Designing a minibinder against an acyl-CoA thioester hydrolase

Our target was an acyl-CoA thioester hydrolase from Spirochaetia, or possibly one domain of it.

Target sequence: MAVLKNRPERALPEGLGKSESRGVFLCTLPVLWCDLDANGHLNNGRYQSYLDEARMQAFDHAGLGVATMRANNQGPVIYEATLRYRSPVEHPESLTILTWLDSTNRSRGNVKQEMYRASDQCLVCEASFKGIFMDFNRGRPINFPERFLDAFGLP

Starting binder, 65 residues: MSEKILVRLRIPRRYSKDRAVVVLWLMEDPGESVAIEVENAKGLKDYDYYEVYYEGDKLVFEKVQ

In silico complex, binder last:
């Protein structure tokens, strides 16, 4: 039996709205018909597009949306991406994508994502994206803002 | 006591034995999920099934066999 530290407002059993959480972001995206391969499965090369969208939504929520990054001429530069495909995805389907930040070291971050079929909560992909947050005006790495780290539940 | 909801848990982040972010997958509404921060997460098992409901001000997790 677990006890919440702070009771969520629109209680989970009756209010099916998303509650705000720190550290893990949720996003649900419909599978597009045009992303299927000849076997009727989501093309392996297309998974990254869904992960990218979910990651940008998480960044936007944490204060580093595209508009903010463009205005400051800043952004992440991904240098490593790992995707592990677990189960196929067909259409119609929606994907629930979990995004969280596993670790940081000033300008470096490792974003973890998991992709599930919304219909049966089957894990279809695990992903890791390592990147460096860059100031393109100066051509050098910069630290993630404190607000961003805070939204991801990091010290 | 509120109406019980069948969920499956995902626990992607633990801050300590007690503090965690828990994702509730609503088994009766596939595609619906919610993430909550729980401060007494000891005993909650990742990927297990629970019935969740309010008992007074407490959110109760009962493991399903």
């Amino acid at each position: 039996m677990a006890v919440l530290k702070n009771r969520p407002e629109r209680a989970l059993p009756e209010g099916l709205g998303k509650s705000e959480s720190r550290g893990v972001f949720l996003c649900t995206l419909p599978v597009l018909w045009c992303d299927l391969d000849a076997n009727g499965h989501l093309n392996n090369g297309r998974y990254q597009s869904y992960l990218d969208e979910a990651r940008m939504q998480a960044f936007d929520h944490a204060g580093l949306g595209v508009a903010t990054m463009r205005a400051n001429n800043q952004g992440p530069v991904i240098y490593e991406a790992t995707l592990r495909y677990r189960s196929p995805v067909e259409h119609p389907e929606s994907l629930t994508i979990l995004t969280w930040l596993d670790s940081t070291n000033r300008s470096r971050g490792n974003v973890k994502q998991e992709m599930y079929r919304a219909s049966d909560q089957c894990l279809v992909c695990e992903a890791s994206f390592k990147g460096i947050f860059m100031d393109f005006n100066r051509g050098r790495p910069i630290n993630f803002p404190e607000r961003f780290l805070d939204a991801f539940g990091l010290p | 006591m509120s109406e019980k909801i069948l969920v499956r848990l995902r626990i992607p982040r633990r801050y300590s034995k007690d503090r965690a972010v828990v994702v509730l997958w609503l088994m009766e509404d596939p595609g619906e999920s919610v993430a909550i921060e729980v401060e007494n997460a000891k005993g909650l098992k990742d990927y297990d099934y629970y019935e969740v409901y309010y008992e007074g001000d407490k959110l109760v997790f009962e493991k399903v066999q």

The target's site comprised strand residues including L26, L98, W100 and Y116, loop residues from R10 to V24 and around Q121, and the end of the chain near F152. Every structure and binding outcome here was predicted by computer, not measured. Each round mutated the best design so far, the parent. The starting binder could not be placed reliably on the target.

Round 1. The V21S variant's predicted grip was tighter than before. The binder now had a defined position, with the new serine, on its second strand, hydrogen bonding to target S21 and the backbone of target R22 and resting against target V24. A hydroxyl probably suited this polar edge better than valine. V21S was kept.

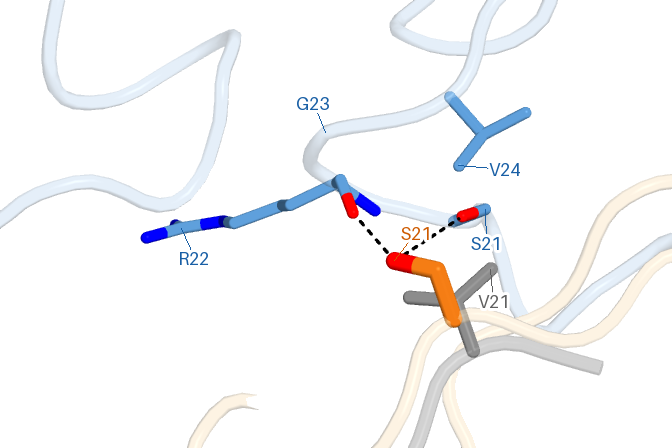
V21S beside target S21, R22, G23 and V24, with the old side chain gray, the new one orange and the target blue. In every panel, a dashed line is a polar contact in that particular model; the discussion ignores those that don't recur across predictions.

Round 2. With V34Y, the binder was expected to bind much as before. On the third strand, valine had only grazed target L12, L16 and L26. Tyrosine lay against target L12, L16 and G17, and the binder moved, but the fuller contact brought no advantage. The parent stayed.

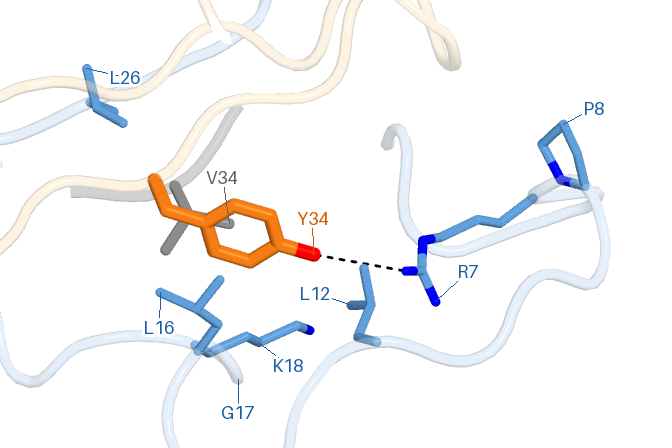
V34Y near target L12, L16, G17 and L26.

Round 3. The I36V variant seemed, in the model, to bind about as strongly as the parent. This third-strand position traded glancing contacts with target L16, S19 and S21 for a firmer one with L16. The extra methyl group apparently mattered little, and we retained isoleucine.

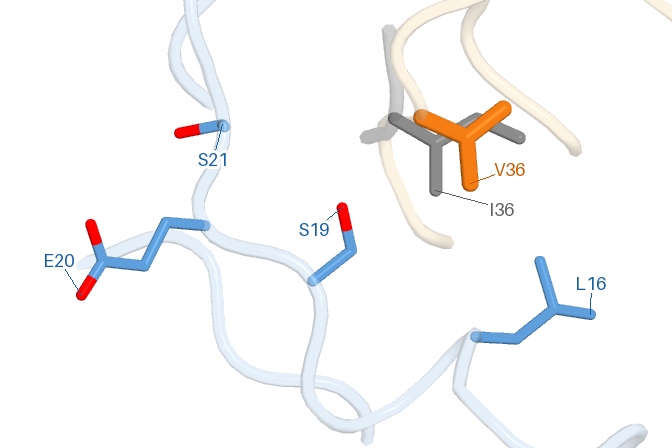
I36V near target L16, S19 and S21.

Round 4. The V23E+E32R+A35E variant's predicted grip was far looser, and its placement became uncertain. Binder V23 had sat against target L26 and L98, and binder A35 against target L26, while binder E32 had made no lasting contact. Carboxylates facing leucines were a plausible cause, though no mutation was tested separately. All three were dropped.

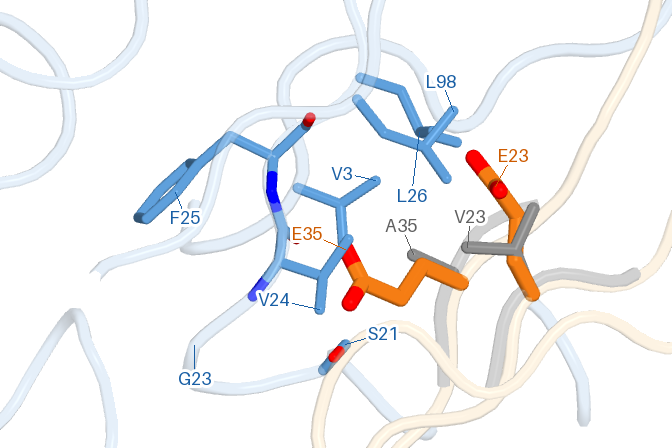
V23E and A35E, overlaid on the parent's pose, near target V24, L26 and L98.

Round 5. With S33A, the binder was predicted to bind more avidly. The third-strand serine had brushed target L26 and T96, and alanine brushed only L26. However, the binder repositioned, bringing its W25 against target T96. Removing a hydroxyl beside a leucine may have helped it settle. S33A was carried forward.

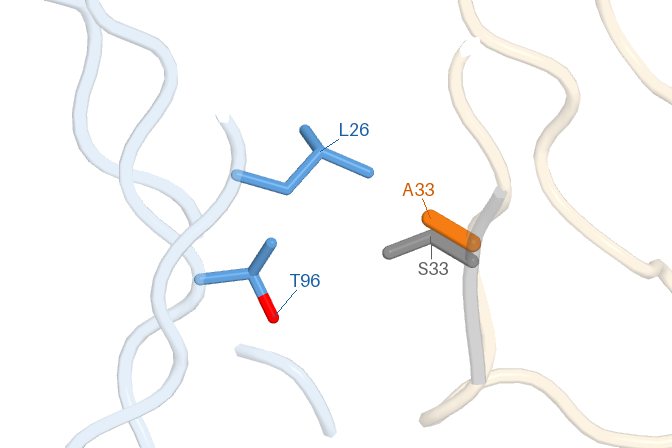
S33A with target L26 and T96.

Round 6. The E3F variant appeared computationally to bind about as strongly as the parent. This loop position went from skimming target R10 to skimming target A11 and P13, so the ring found little to cover. Binder L26 gained a backbone hydrogen bond to target Q121, while binder R10 lost its bond to target Y116. We left E3F behind.

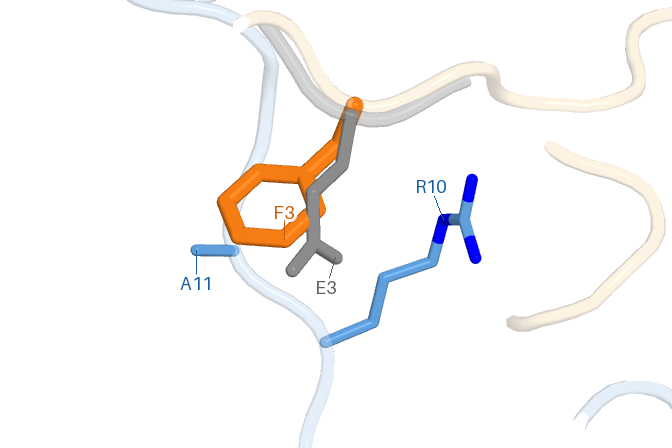
E3F beside target R10 and A11.

Round 7. The W25F variant's modelled grip was tighter. On the second strand, phenylalanine kept tryptophan's contacts with target Y116 and Q121 but gave up T96. The smaller ring may have allowed better seating: the binder shifted, its Y15 and E37 hydrogen bonded to the backbone of target R22, and its L26 backbone bonded to target Q121. Binder R10 lost its bond to target Y116. W25F joined the parent.

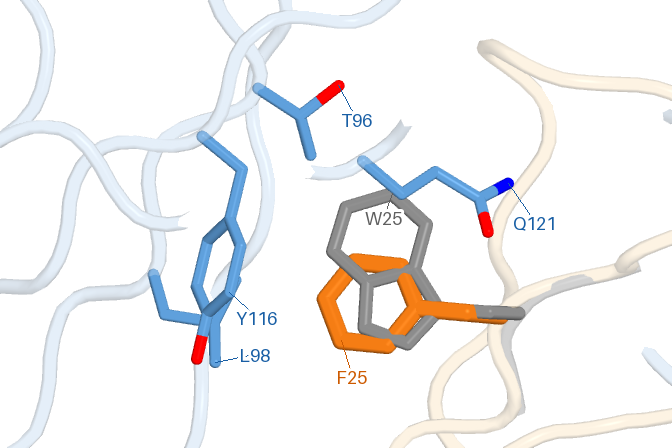
W25F among target T96, L98, Y116 and Q121.

Round 8. With V34Y on this newer parent, predicted binding was essentially unchanged. Tyrosine leaned on target L12, replacing valine's faint contacts with target L16, G17 and L26. As the binder moved, its E28 formed a salt bridge with target R7, but its L24 left target L16 and its E37 lost the bond to target R22. These changes perhaps cancelled, and valine stayed.

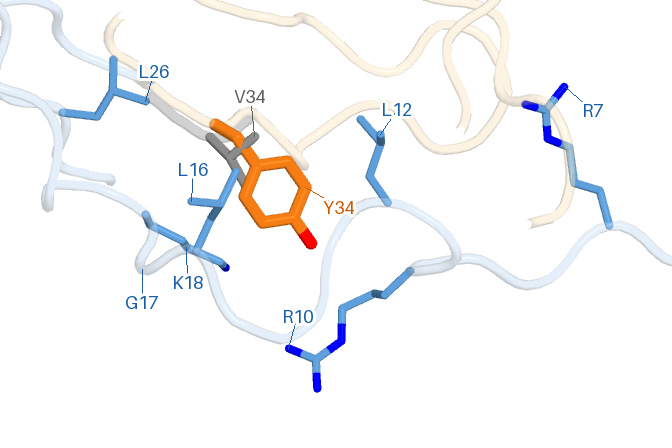
V34Y near target R7, L12, L16 and G17.

Round 9. The M27L+A33Q+E37P variant was predicted to bind far less strongly, with no dependable docking position. Binder M27 and A33 had only skimmed target Q121 and L26, respectively, whereas binder E37 had touched target S21 and hydrogen bonded to target R22. Proline might have disrupted the third strand, or glutamine crowded the leucine; we could not tell which mattered. None was kept.

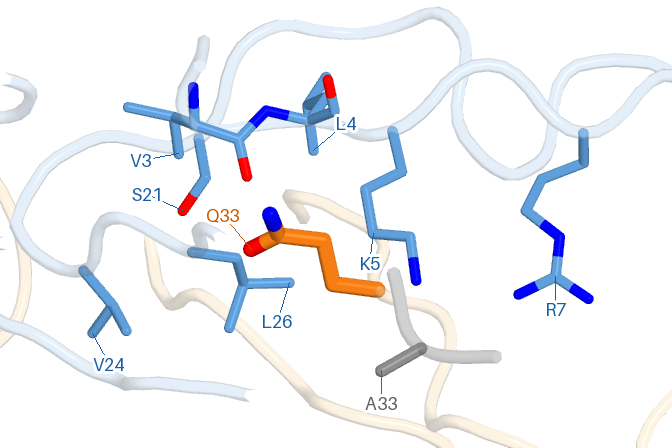
A33Q, overlaid on the parent's pose, near target S21, V24 and L26.

Round 10. The A35V variant's computed grip was no tighter or looser. Like alanine, valine met target L26 from the third strand, but the binder shifted and its V23 lost that same leucine. The extra bulk seemed tolerable without being useful, so alanine remained.

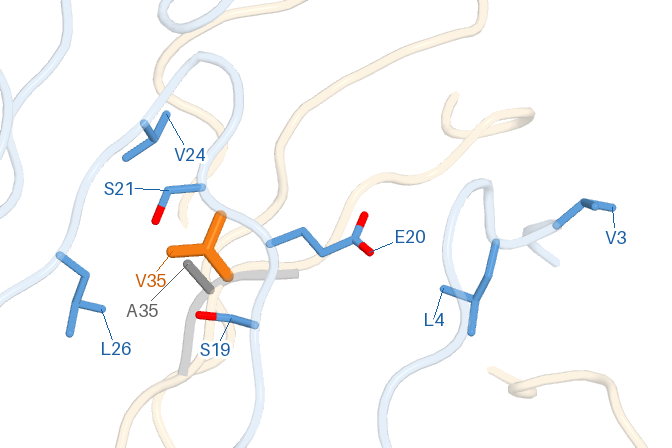
A35V near target S21, V24 and L26.

Round 11. With A35G, the binder was expected to bind less avidly. Glycine merely grazed target S19, S21 and L26, and binder E37 lost its hydrogen bond to target R22. Together with the valine result, this suggested that position 35 needed at least a methyl against the leucine, or a stiffer backbone than glycine's. We discarded it.

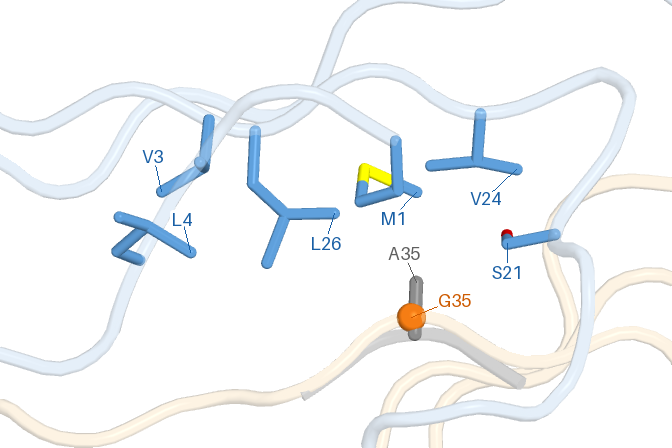
A35G near target S21, V24 and L26.

Round 12. The R13M+L26D+Y54R variant seemed, by prediction, to bind about as strongly as the parent. Binder M13 kept the loop's contact with target W100 and added G23. Binder D26 retained the backbone bond to target Q121, touched target L12 and paired with target R10. On the fourth strand, R54 exchanged target P13, E14 and G15 for A11 and a bond to the R10 backbone. The shifted binder also gained contacts through I5, but its L24 swapped target L16 for L12, and its E37 bond broke. The parent stood.

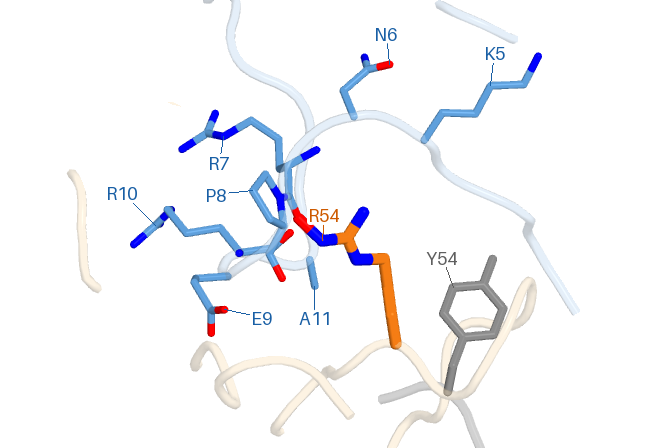
Y54R near target R10 and A11.

Round 13. The Y15L+L26D+M27Q variant's predicted grip was tighter. In the binder's loop, L15 still touched target G153 but lacked tyrosine's bonds to the backbone of target R22 and G23. Binder D26 preserved the backbone bond to target Q121, and Q27 bonded to that residue where methionine had scarcely reached it. The binder moved, losing some contacts while its P30 backbone bonded to target Q121 and its R13 to target G153. The richer network around Q121 may have helped, but no single mutation could be credited. All three went forward.

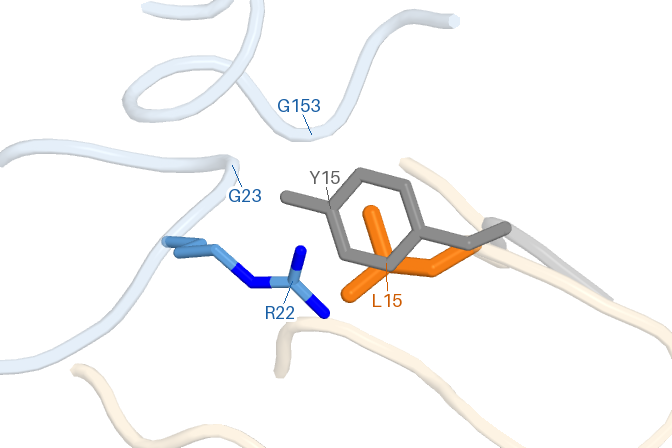
Y15L with target R22, G23 and G153.

Round 14. With R13M, the binder was predicted to bind far less avidly and could no longer be placed with confidence. The loop arginine had lain against target W100 and L154 and hydrogen bonded to the backbone of target F152 and G153. Methionine could not supply those bonds. Since it had been tolerated in round 12, the reliance on arginine seemed particular to this parent, which we kept.

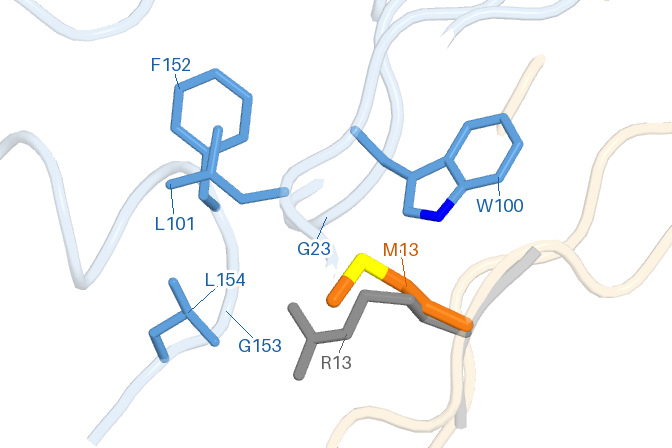
R13M, overlaid on the parent's pose, near target W100, F152, G153 and L154.

Round 15. The D26G variant appeared in the model to bind less strongly than the parent. Its backbone bond to target Q121 survived, but the binder shifted and its P30 lost the bond to that same residue. Glycine may have loosened the end of the second strand. Aspartate stayed.

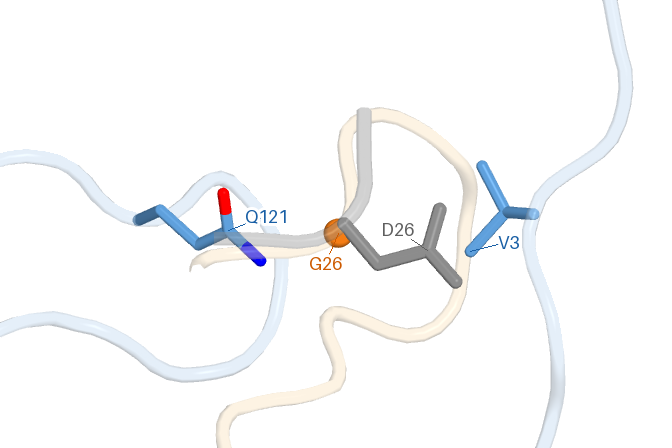
D26G with target V3 and Q121.

Round 16. The M1S+R13M+V34Y variant's predicted grip was tighter. Binder position 1 had no consistent target contact either way. Binder M13 sat against target G23 and W100 without arginine's hydrogen bonds, and Y34 extended valine's contact with target L12 to L16 and G17. In the new position, binder S21 traded side-on contact with target V24 for a bond to its backbone, binder Y54 bonded to the backbone of target E14, and binder I5 met target P13. R13M alone had fared badly and V34Y had been neutral on earlier parents, so the benefit probably depended on the combination. We kept all three.

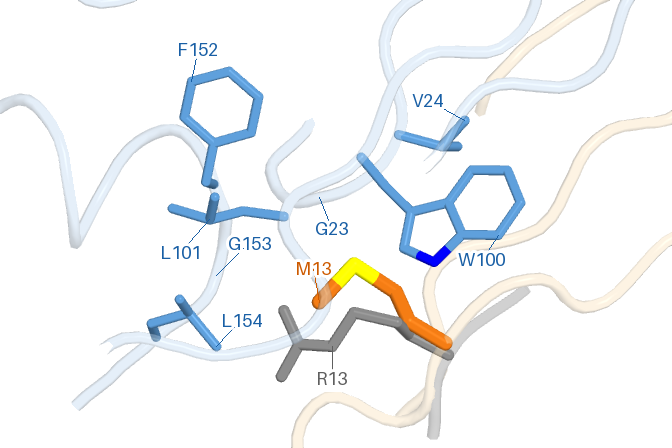
R13M near target G23, V24 and W100.

Round 17. With P12L, the binder was expected to bind far less avidly. Leucine kept the loop proline's contacts with target V24 and W100 and, like binder F25, reached target L98. Yet binder S21 lost target G23 and its bond to target V24, and binder V23 lost V24 too. Proline's compact, rigid ring had probably helped hold the neighbouring strand in place. P12L was rejected.

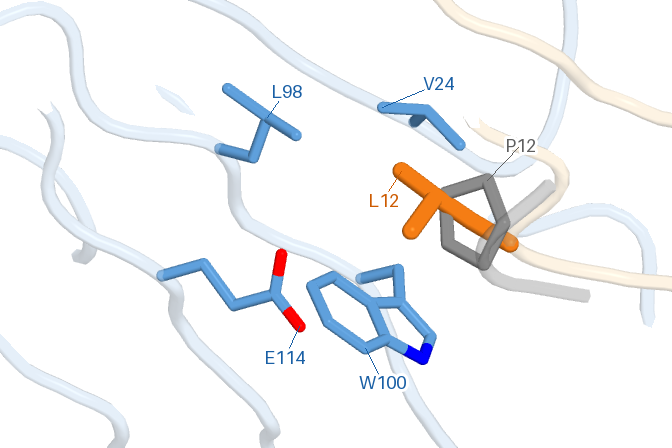
P12L among target V24, L98, W100 and E114.

The best design came from round 16. It had a confidently modelled interface and far better predicted binding than the start.

Final sequence: SSEKILVRLRIPMRLSKDRASVVLFDQEDPGEAYAIEVENAKGLKDYDYYEVYYEGDKLVFEKVQ

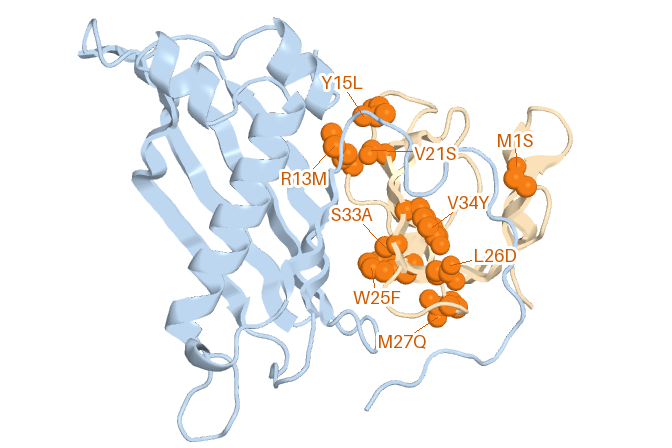
The final complex, with the target pale blue, the binder pale orange and side chains differing from the start as orange spheres.

What did this target want? The predictions favored a hydrophobic face: binder V23 and a small A35 against target L26, P12 and M13 against target W100, and phenylalanine rather than tryptophan at 25 against target Y116. Binder Y34 covered target L12 and L16, although it helped only in a combination, if at all, and alanine was preferred to serine at 33.

Around that face, they favored polar partners: a hydroxyl at binder 21 for the backbone of target R22 and V24, and binder D26 and Q27 bonding to target Q121. In the final model, binder D26 and E28 paired with target R10, binder E37 with target R22, and binder R10 with target E114.

They disfavored glycine at binder 26 or 35, leucine in place of P12, and removing R13 alone while it held the target's backbone. Charges facing the target's leucines and proline in the third strand also looked risky, though both were tried only alongside other mutations.